Side-chain variation in a minibinder against a Peribacillus YwqH-like protein

The binder covers a mostly helical surface of a YwqH-like protein from an unclassified Peribacillus. Aliphatic and aromatic side chains lie among acidic ones here, and an adjoining loop supplies a tryptophan. All structures and binding effects described are computed, not measured.

Target sequence: MSYLTDLQSELTLKKQQVEKLKTCKHELDSLQGEFLQNERVVTKPALSSQTWHGTLATDFTEVREDLELAYKDLSQSQLNAAITAIENKIMSLQSEITSLETRITAEIERLAREEEEKRRQEKLRKD

Starting binder, 63 residues: DLLDFLASGSPAARQFMVAIANLLKDSPKGKRLAREIAEQAKEQTDDPEYKESLQEVIDELDQ

Here is the predicted structure of the unmutated complex.
């Protein structure tokens, strides 16, 4: 396979990776929104005897603050870190895409100069 | 209600259930509480796949 074909294949692959990461980021943004929507049930839980059996309500009260911190760590710290990592990878891939586009343009121009030189030599042979 | 949320089987509820189990698994009292929470969510949910996932959480806590 030609050098140009290899560059074009790599470009296509990286563009596909960017689109998959954008979809993944959108899904994580949606998940983070869902955590926000449900934050109140964690921070101000209604503990009723109809839904929480026996000593479970007492045991839950003892760990409520820890569970609240775990919920916030999951919804904010961990999801923000994952979203940031995805954003950084997208930026890195976009930089590589720009470099590949420049190299592809340069190779197309190099091949065009080769073709022009071949046409010039062929014209001289006929003369 | 927290139990309604945990039994919903939504992506956030599933992630939080795993976080609860991981937070509480290191003490006998914590394991008992996490197991009971998972059991009640399993009984309440209508989703057979989520019931199976919750059983896996319960099984891990029983180790």
């Amino acid at each position: 396979m030609s050098y140009l074909t290899d560059l074009q294949s790599e470009l296509t692959l990286k563009k596909q990776q960017v689109e998959k990461l954008k979809t993944c980021k959108h899904e994580l943004d949606s998940l983070q929104g869902e955590f926000l929507q449900n934050e109140r049930v964690v921070t101000k839980p209604a503990l009723s005897s109809q839904t929480w059996h026996g000593t479970l309500a007492t045991d839950f009260t003892e760990v409520r603050e820890d569970l609240e911190l775990a919920y916030k760590d999951l919804s904010q710290s961990q999801l923000n870190a994952a979203i940031t990592a995805i954003e950084n990878k997208i930026m890195s891939l976009q930089s590589e895409i720009t470099s590949l586009e420049t190299r592809i343009t340069a190779e197309i121009e190099r091949l065009a100069r080769e073709e022009e030189e071949k046409r010039r030599q062929e014209k001289l042979r006929k003369d | 209600d927290l139990l309604d949320f945990l039994a919903s089987g939504s992506p956030a509820a599933r992630q939080f259930m795993v976080a609860i189990a991981n937070l509480l698994k290191d003490s006998p009292k914590g394991k008992r509480l996490a197991r009971e929470i998972a059991e009640q969510a399993k009984e309440q949910t209508d989703d057979p796949e989520y019931k199976e996932s919750l059983q896996e959480v319960i099984d891990e806590l029983d180790q």

Each variant is built on the template, the best design so far, and compared with it. The first changes leucine 24 to isoleucine in binder helix 2 and ranks lower. Leu24 rests against target Val63, whereas the variant cannot be placed reliably. Branching nearer the backbone may suit this helical site poorly.

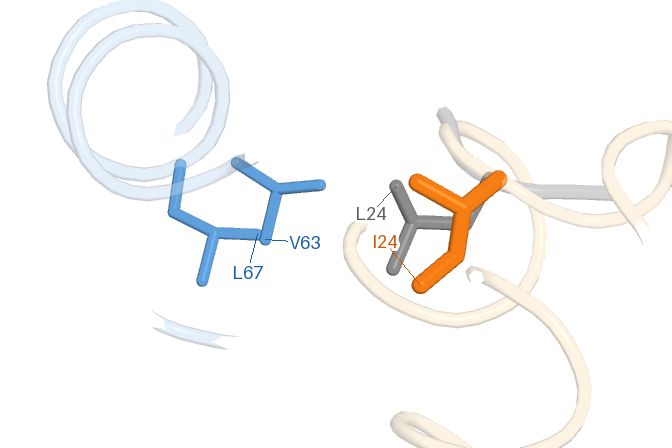
Leucine 24 (gray) to isoleucine (orange), with target Val63 and Leu67 in blue. These views use one predicted model apiece and draw its polar contacts as dashes; the text follows the consensus of the predictions, so the two can differ.

Mutating leucine 2 to isoleucine, leucine 3 to glutamate and phenylalanine 5 to isoleucine is predicted to impair binding. In the template, these helix 1 residues cover target Trp52, Phe60, Asn38, Val41 and Tyr71. No dependable complex emerges, perhaps because reshaped and charged side chains fit this largely nonpolar patch badly.

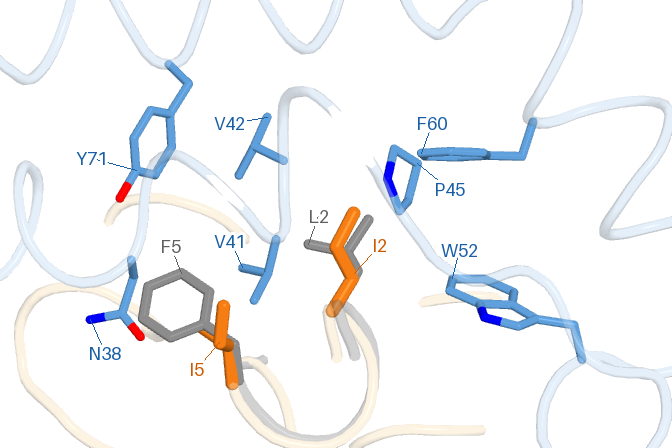
Leucine 2 and phenylalanine 5 to isoleucine, overlaid on the template pose near target Trp52, Phe60 and Tyr71.

A variant combining phenylalanine 5 to glutamine, proline 11 to tryptophan, glutamine 15 to aspartate and phenylalanine 16 to valine ranks lower. Its position is uncertain. Both phenylalanines originally meet target Tyr71, and Phe16 also reaches target Val42 and Leu67, so lost aromatic packing is a plausible cause.

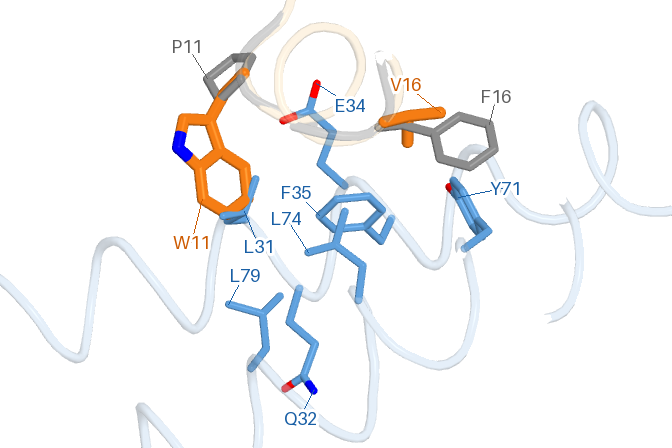
Phenylalanine 16 to valine and proline 11 to tryptophan, overlaid on the template pose near target Leu31 and Tyr71.

Together, leucine 2 to glutamate, alanine 12 to serine, lysine 29 to proline and isoleucine 37 to arginine are predicted to be deleterious. No clear binding mode results. The mutations put charges near target Trp52 and remove the lysine that pairs with target Glu62, while proline may distort binder helix 3.

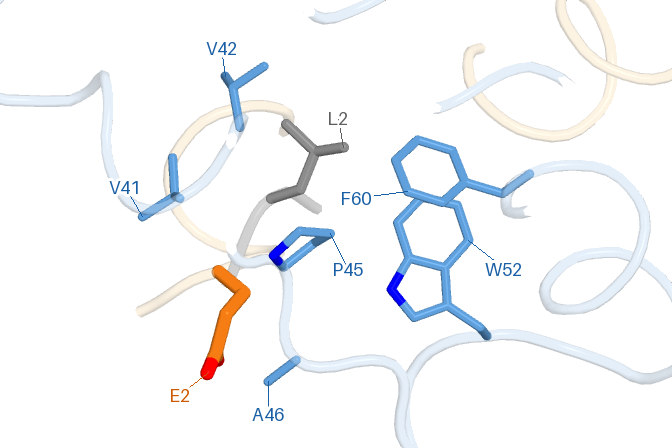
Leucine 2 to glutamate, overlaid on the template pose near target Trp52 and Phe60.

Changing leucine 33 to isoleucine in helix 3 is predicted to be neutral and is not retained. Isoleucine still touches target Asp59 and Val63 but leaves Leu56. Other gains may compensate: binder Ile37 reaches that leucine, binder Asp1 meets target Thr51, and binder Arg32 forms a salt bridge with target Asp59.

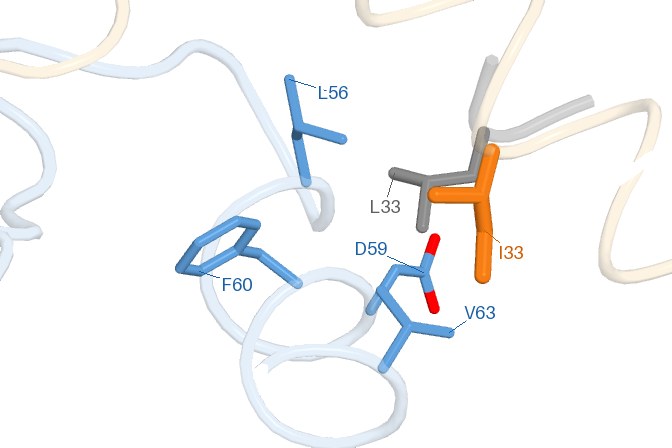
Leucine 33 to isoleucine beside target Leu56, Asp59 and Val63.

With leucine 3 to alanine, phenylalanine 16 to leucine, leucine 33 to arginine and glutamate 36 to lysine, the design ranks lower. Its placement is unreliable. Smaller side chains probably cover target Trp52 and Tyr71 less well, and arginine may be a poor neighbor for target Leu56 and Val63.

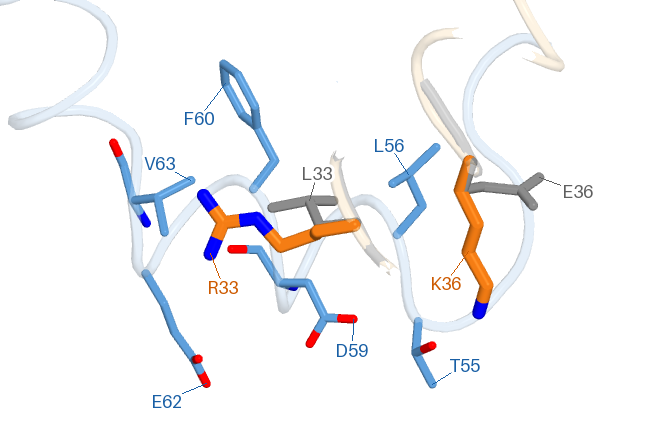
Leucine 33 to arginine and glutamate 36 to lysine, overlaid on the template pose near target Leu56 and Asp59.

Mutating glutamine 15 to leucine in helix 2 is predicted to improve binding. Glutamine only grazes target Phe35 and Leu74, whereas leucine settles against both, suggesting that this hydrophobic patch prefers a nonpolar partner to an amide. The variant becomes the template.

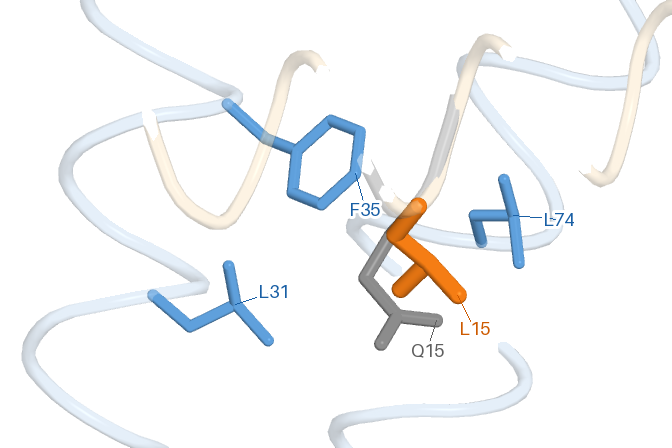
Glutamine 15 to leucine beside target Leu31, Phe35 and Leu74.

The mutation of leucine 3 to phenylalanine ranks lower. Either side chain lies against target Trp52, but binder Ile37 now loses its contact with that tryptophan. The larger ring may disturb neighboring packing in this template.

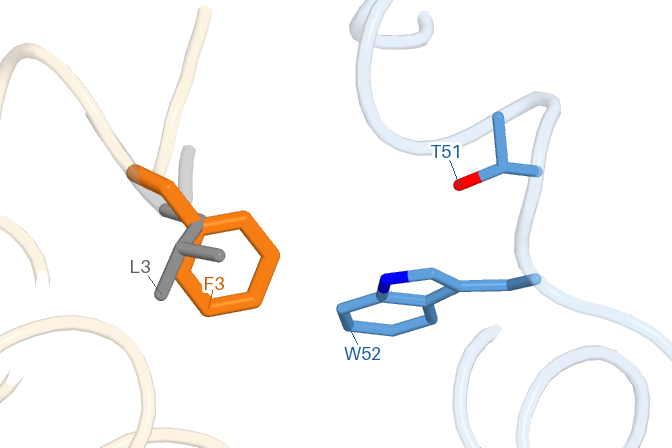
Leucine 3 to phenylalanine beside target Thr51 and Trp52.

Combining alanine 12 to isoleucine, phenylalanine 16 to valine and leucine 33 to phenylalanine is predicted to be strongly deleterious. The complex is poorly defined. Added bulk could crowd target Glu34 and Val63, while valine could leave a gap beside target Leu67.

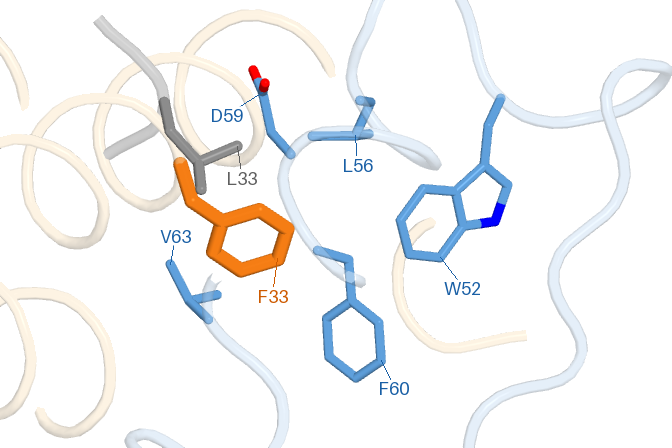
Leucine 33 to phenylalanine beside target Leu56, Asp59 and Val63.

A variant carrying alanine 13 to histidine, leucine 23 to tyrosine, leucine 24 to isoleucine and glutamate 36 to tyrosine ranks far lower. The template's leucines lie along target Val63, Asp66 and Leu67, but the new contacts are uncertain. Binder Ile24, already unfavorable alone, may contribute.

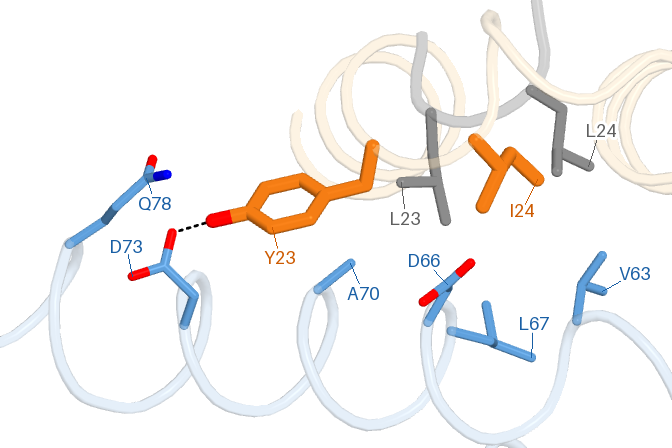
Leucine 23 to tyrosine and leucine 24 to isoleucine beside target Val63, Asp66 and Leu67.

On its own, alanine 12 to glutamate is predicted to impair binding severely. Ala12 nestles against target Glu34 and Phe35, its backbone hydrogen-bonded to Glu34. The variant finds no convincing orientation, plausibly because a longer, negative side chain both crowds and repels that glutamate.

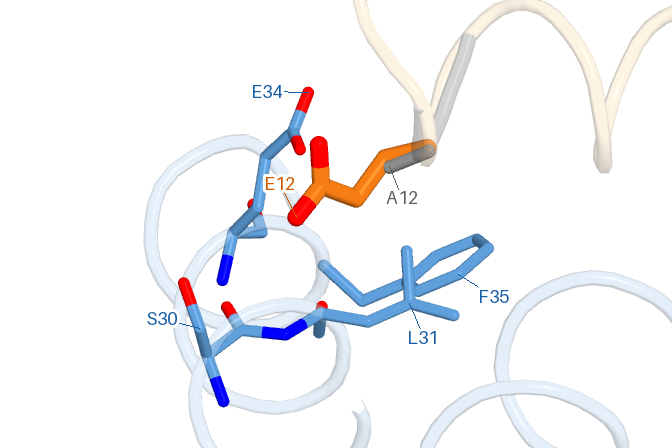
Alanine 12 to glutamate, overlaid on the template pose near target Glu34 and Phe35.

Changing leucine 3 to asparagine, phenylalanine 16 to methionine, leucine 33 to tyrosine and glutamine 40 to isoleucine gives a variant that ranks far lower. Hydrophobic packing against target Trp52, Val63 and Leu67 may suffer, but without a trustworthy complex the cause is unresolved.

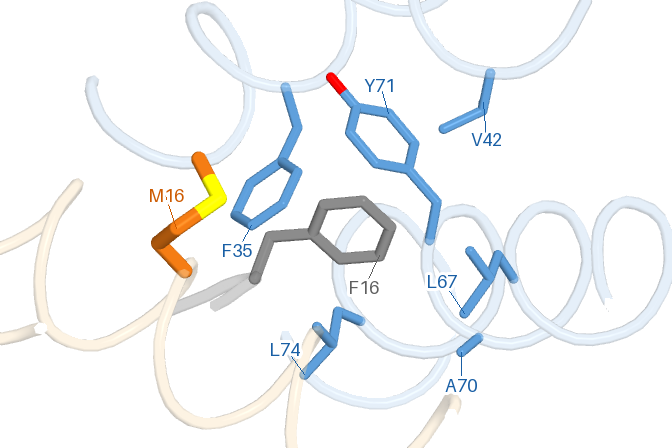
Phenylalanine 16 to methionine, overlaid on the template pose near target Val42, Leu67 and Tyr71.

The set of phenylalanine 5 to tryptophan, alanine 12 to glutamine, glutamate 36 to proline and isoleucine 37 to leucine is predicted to be highly deleterious. The binding geometry is unclear. Possible causes include crowding near target Glu34 and Asn38, and a proline interrupting helix 3 opposite target Leu56.

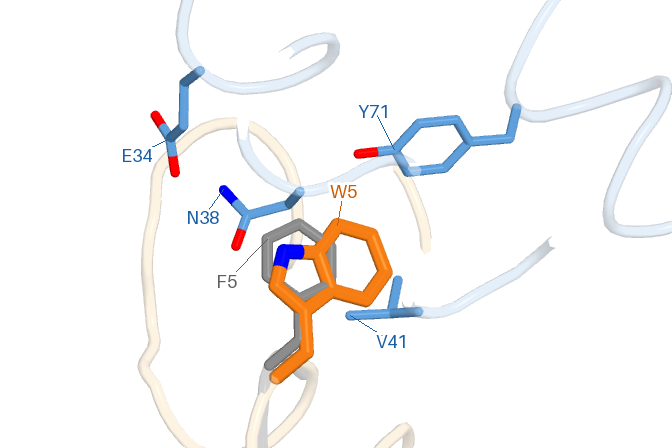
Phenylalanine 5 to tryptophan, overlaid on the template pose near target Asn38, Val41 and Tyr71.

Together, leucine 2 to tyrosine, leucine 3 to phenylalanine and leucine 23 to valine are predicted to be strongly beneficial. Tyr2 keeps target Val41, Trp52 and Phe60 and adds Val42 and Pro45, while Phe3 spans target Trp52 and Leu56. Val23 retains target Leu67 but leaves Asp66. Elsewhere, binder Phe5 shifts from target Val41 to Val42, and binder Leu15 from target Leu74 to Leu31.

Broader aromatic coverage of the nonpolar patch may explain the gain, although no mutation can be credited individually. Because Phe3 alone ranks lower, its effect may depend on its companions. All three mutations enter the template.

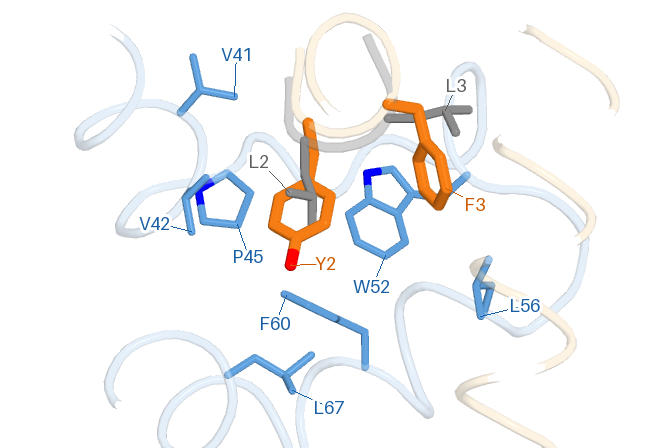
Leucine 2 to tyrosine and leucine 3 to phenylalanine beside target Pro45, Trp52, Leu56 and Phe60.

Mutating glutamate 43 to aspartate in helix 3 is predicted to be neutral. Glutamate merely brushes target His53, and the shorter aspartate makes no lasting contact, consistent with a peripheral site. The template keeps Glu43.

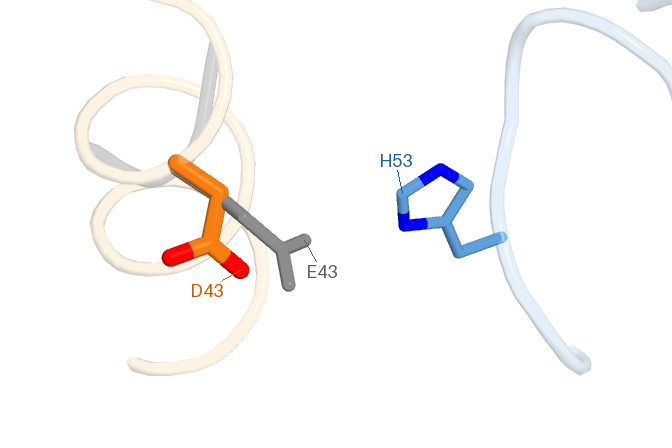
Glutamate 43 to aspartate near target His53.

A variant with proline 11 to histidine, phenylalanine 16 to tyrosine, leucine 33 to isoleucine and valine 57 to isoleucine ranks higher and becomes the template. His11 rests on target Leu31, which proline hardly reached. Tyr16 preserves the ring contacts with target Val42, Leu67 and Tyr71, Ile33 keeps its partners, and Ile57 in helix 4 lies outside the interface.

Binder Arg32 gains a salt bridge to target Asp59, as it did with Ile33 alone, while binder Ala12 loses its backbone hydrogen bond. The new packing and charge pairing may outweigh that loss, but the contributions cannot be separated.

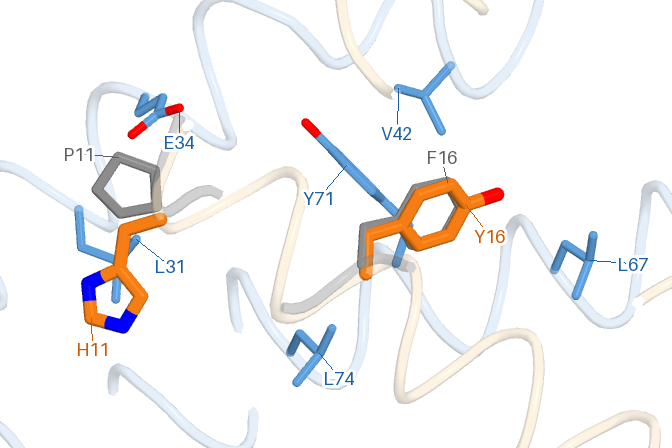
Phenylalanine 16 to tyrosine and proline 11 to histidine beside target Leu31, Val42, Leu67 and Tyr71.

Changing tyrosine 16 to alanine is predicted to impair binding greatly. A methyl group cannot span target Val42, Leu67 and Tyr71 as the ring does, and the binder has no well-defined placement. This suggests that the ring is a central anchor.

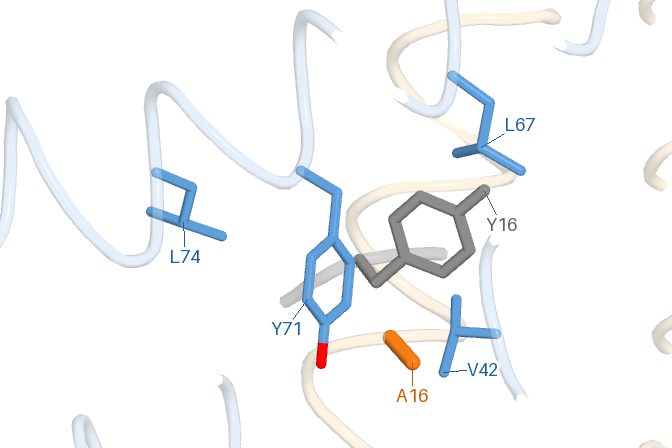
Tyrosine 16 to alanine beside target Val42, Leu67 and Tyr71.

The combination of phenylalanine 3 to aspartate, isoleucine 20 to methionine and valine 23 to tryptophan ranks far lower. Asp3 hydrogen-bonds to target Trp52 in place of the ring's packing. Met20 retains target Leu67, but Trp23 instead meets target Leu69, Ala70 and Asp73. Binder Tyr2 also loses target Trp52, and binder Tyr16 loses target Leu67. The new contacts apparently cannot replace the central hydrophobic ones.

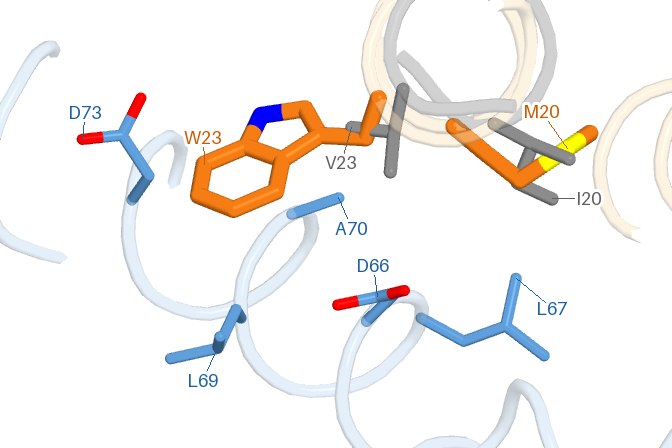
Valine 23 to tryptophan and isoleucine 20 to methionine beside target Leu67, Leu69, Ala70 and Asp73.

The best design carries Tyr2, Phe3, His11, Leu15, Tyr16, Val23, Ile33 and Ile57. It ranks far higher than the starting binder, and its interface is predicted with confidence.

Final sequence: DYFDFLASGSHAARLYMVAIANVLKDSPKGKRIAREIAEQAKEQTDDPEYKESLQEIIDELDQ

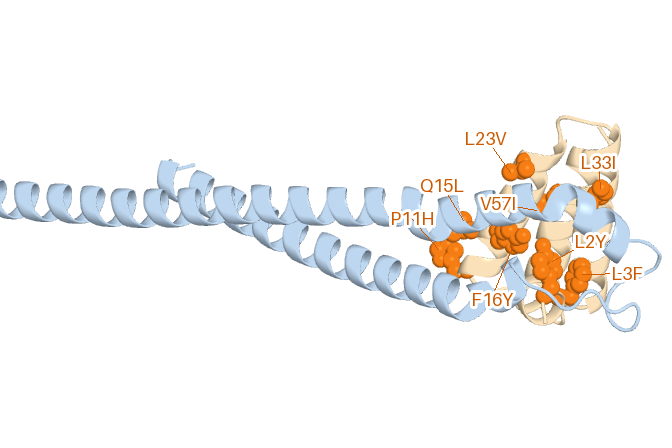
The final complex, with the target pale blue, the binder pale orange and side chains that differ from the start as orange spheres.

The predictions favor aromatic residues at binder positions 2 and 3, introduced together with Val23, around target Trp52, along with Phe5 and a phenylalanine or tyrosine at 16 against target Val42 and Tyr71. They favor Leu15 against target Phe35, and aliphatic residues at binder positions 20, 23, 24 and 33 along target Val63 and Leu67, with leucine preferred to isoleucine at 24. Binder Lys29 and Arg32 complement target Glu62 and Asp59, and position 12 is best left as alanine. The predictions disfavor glutamate at 12 and loss of the ring at 16. On the weaker evidence of combined mutations, they also disfavor acidic residues facing target Trp52, large rings at 23 or 33, and proline within helix 3.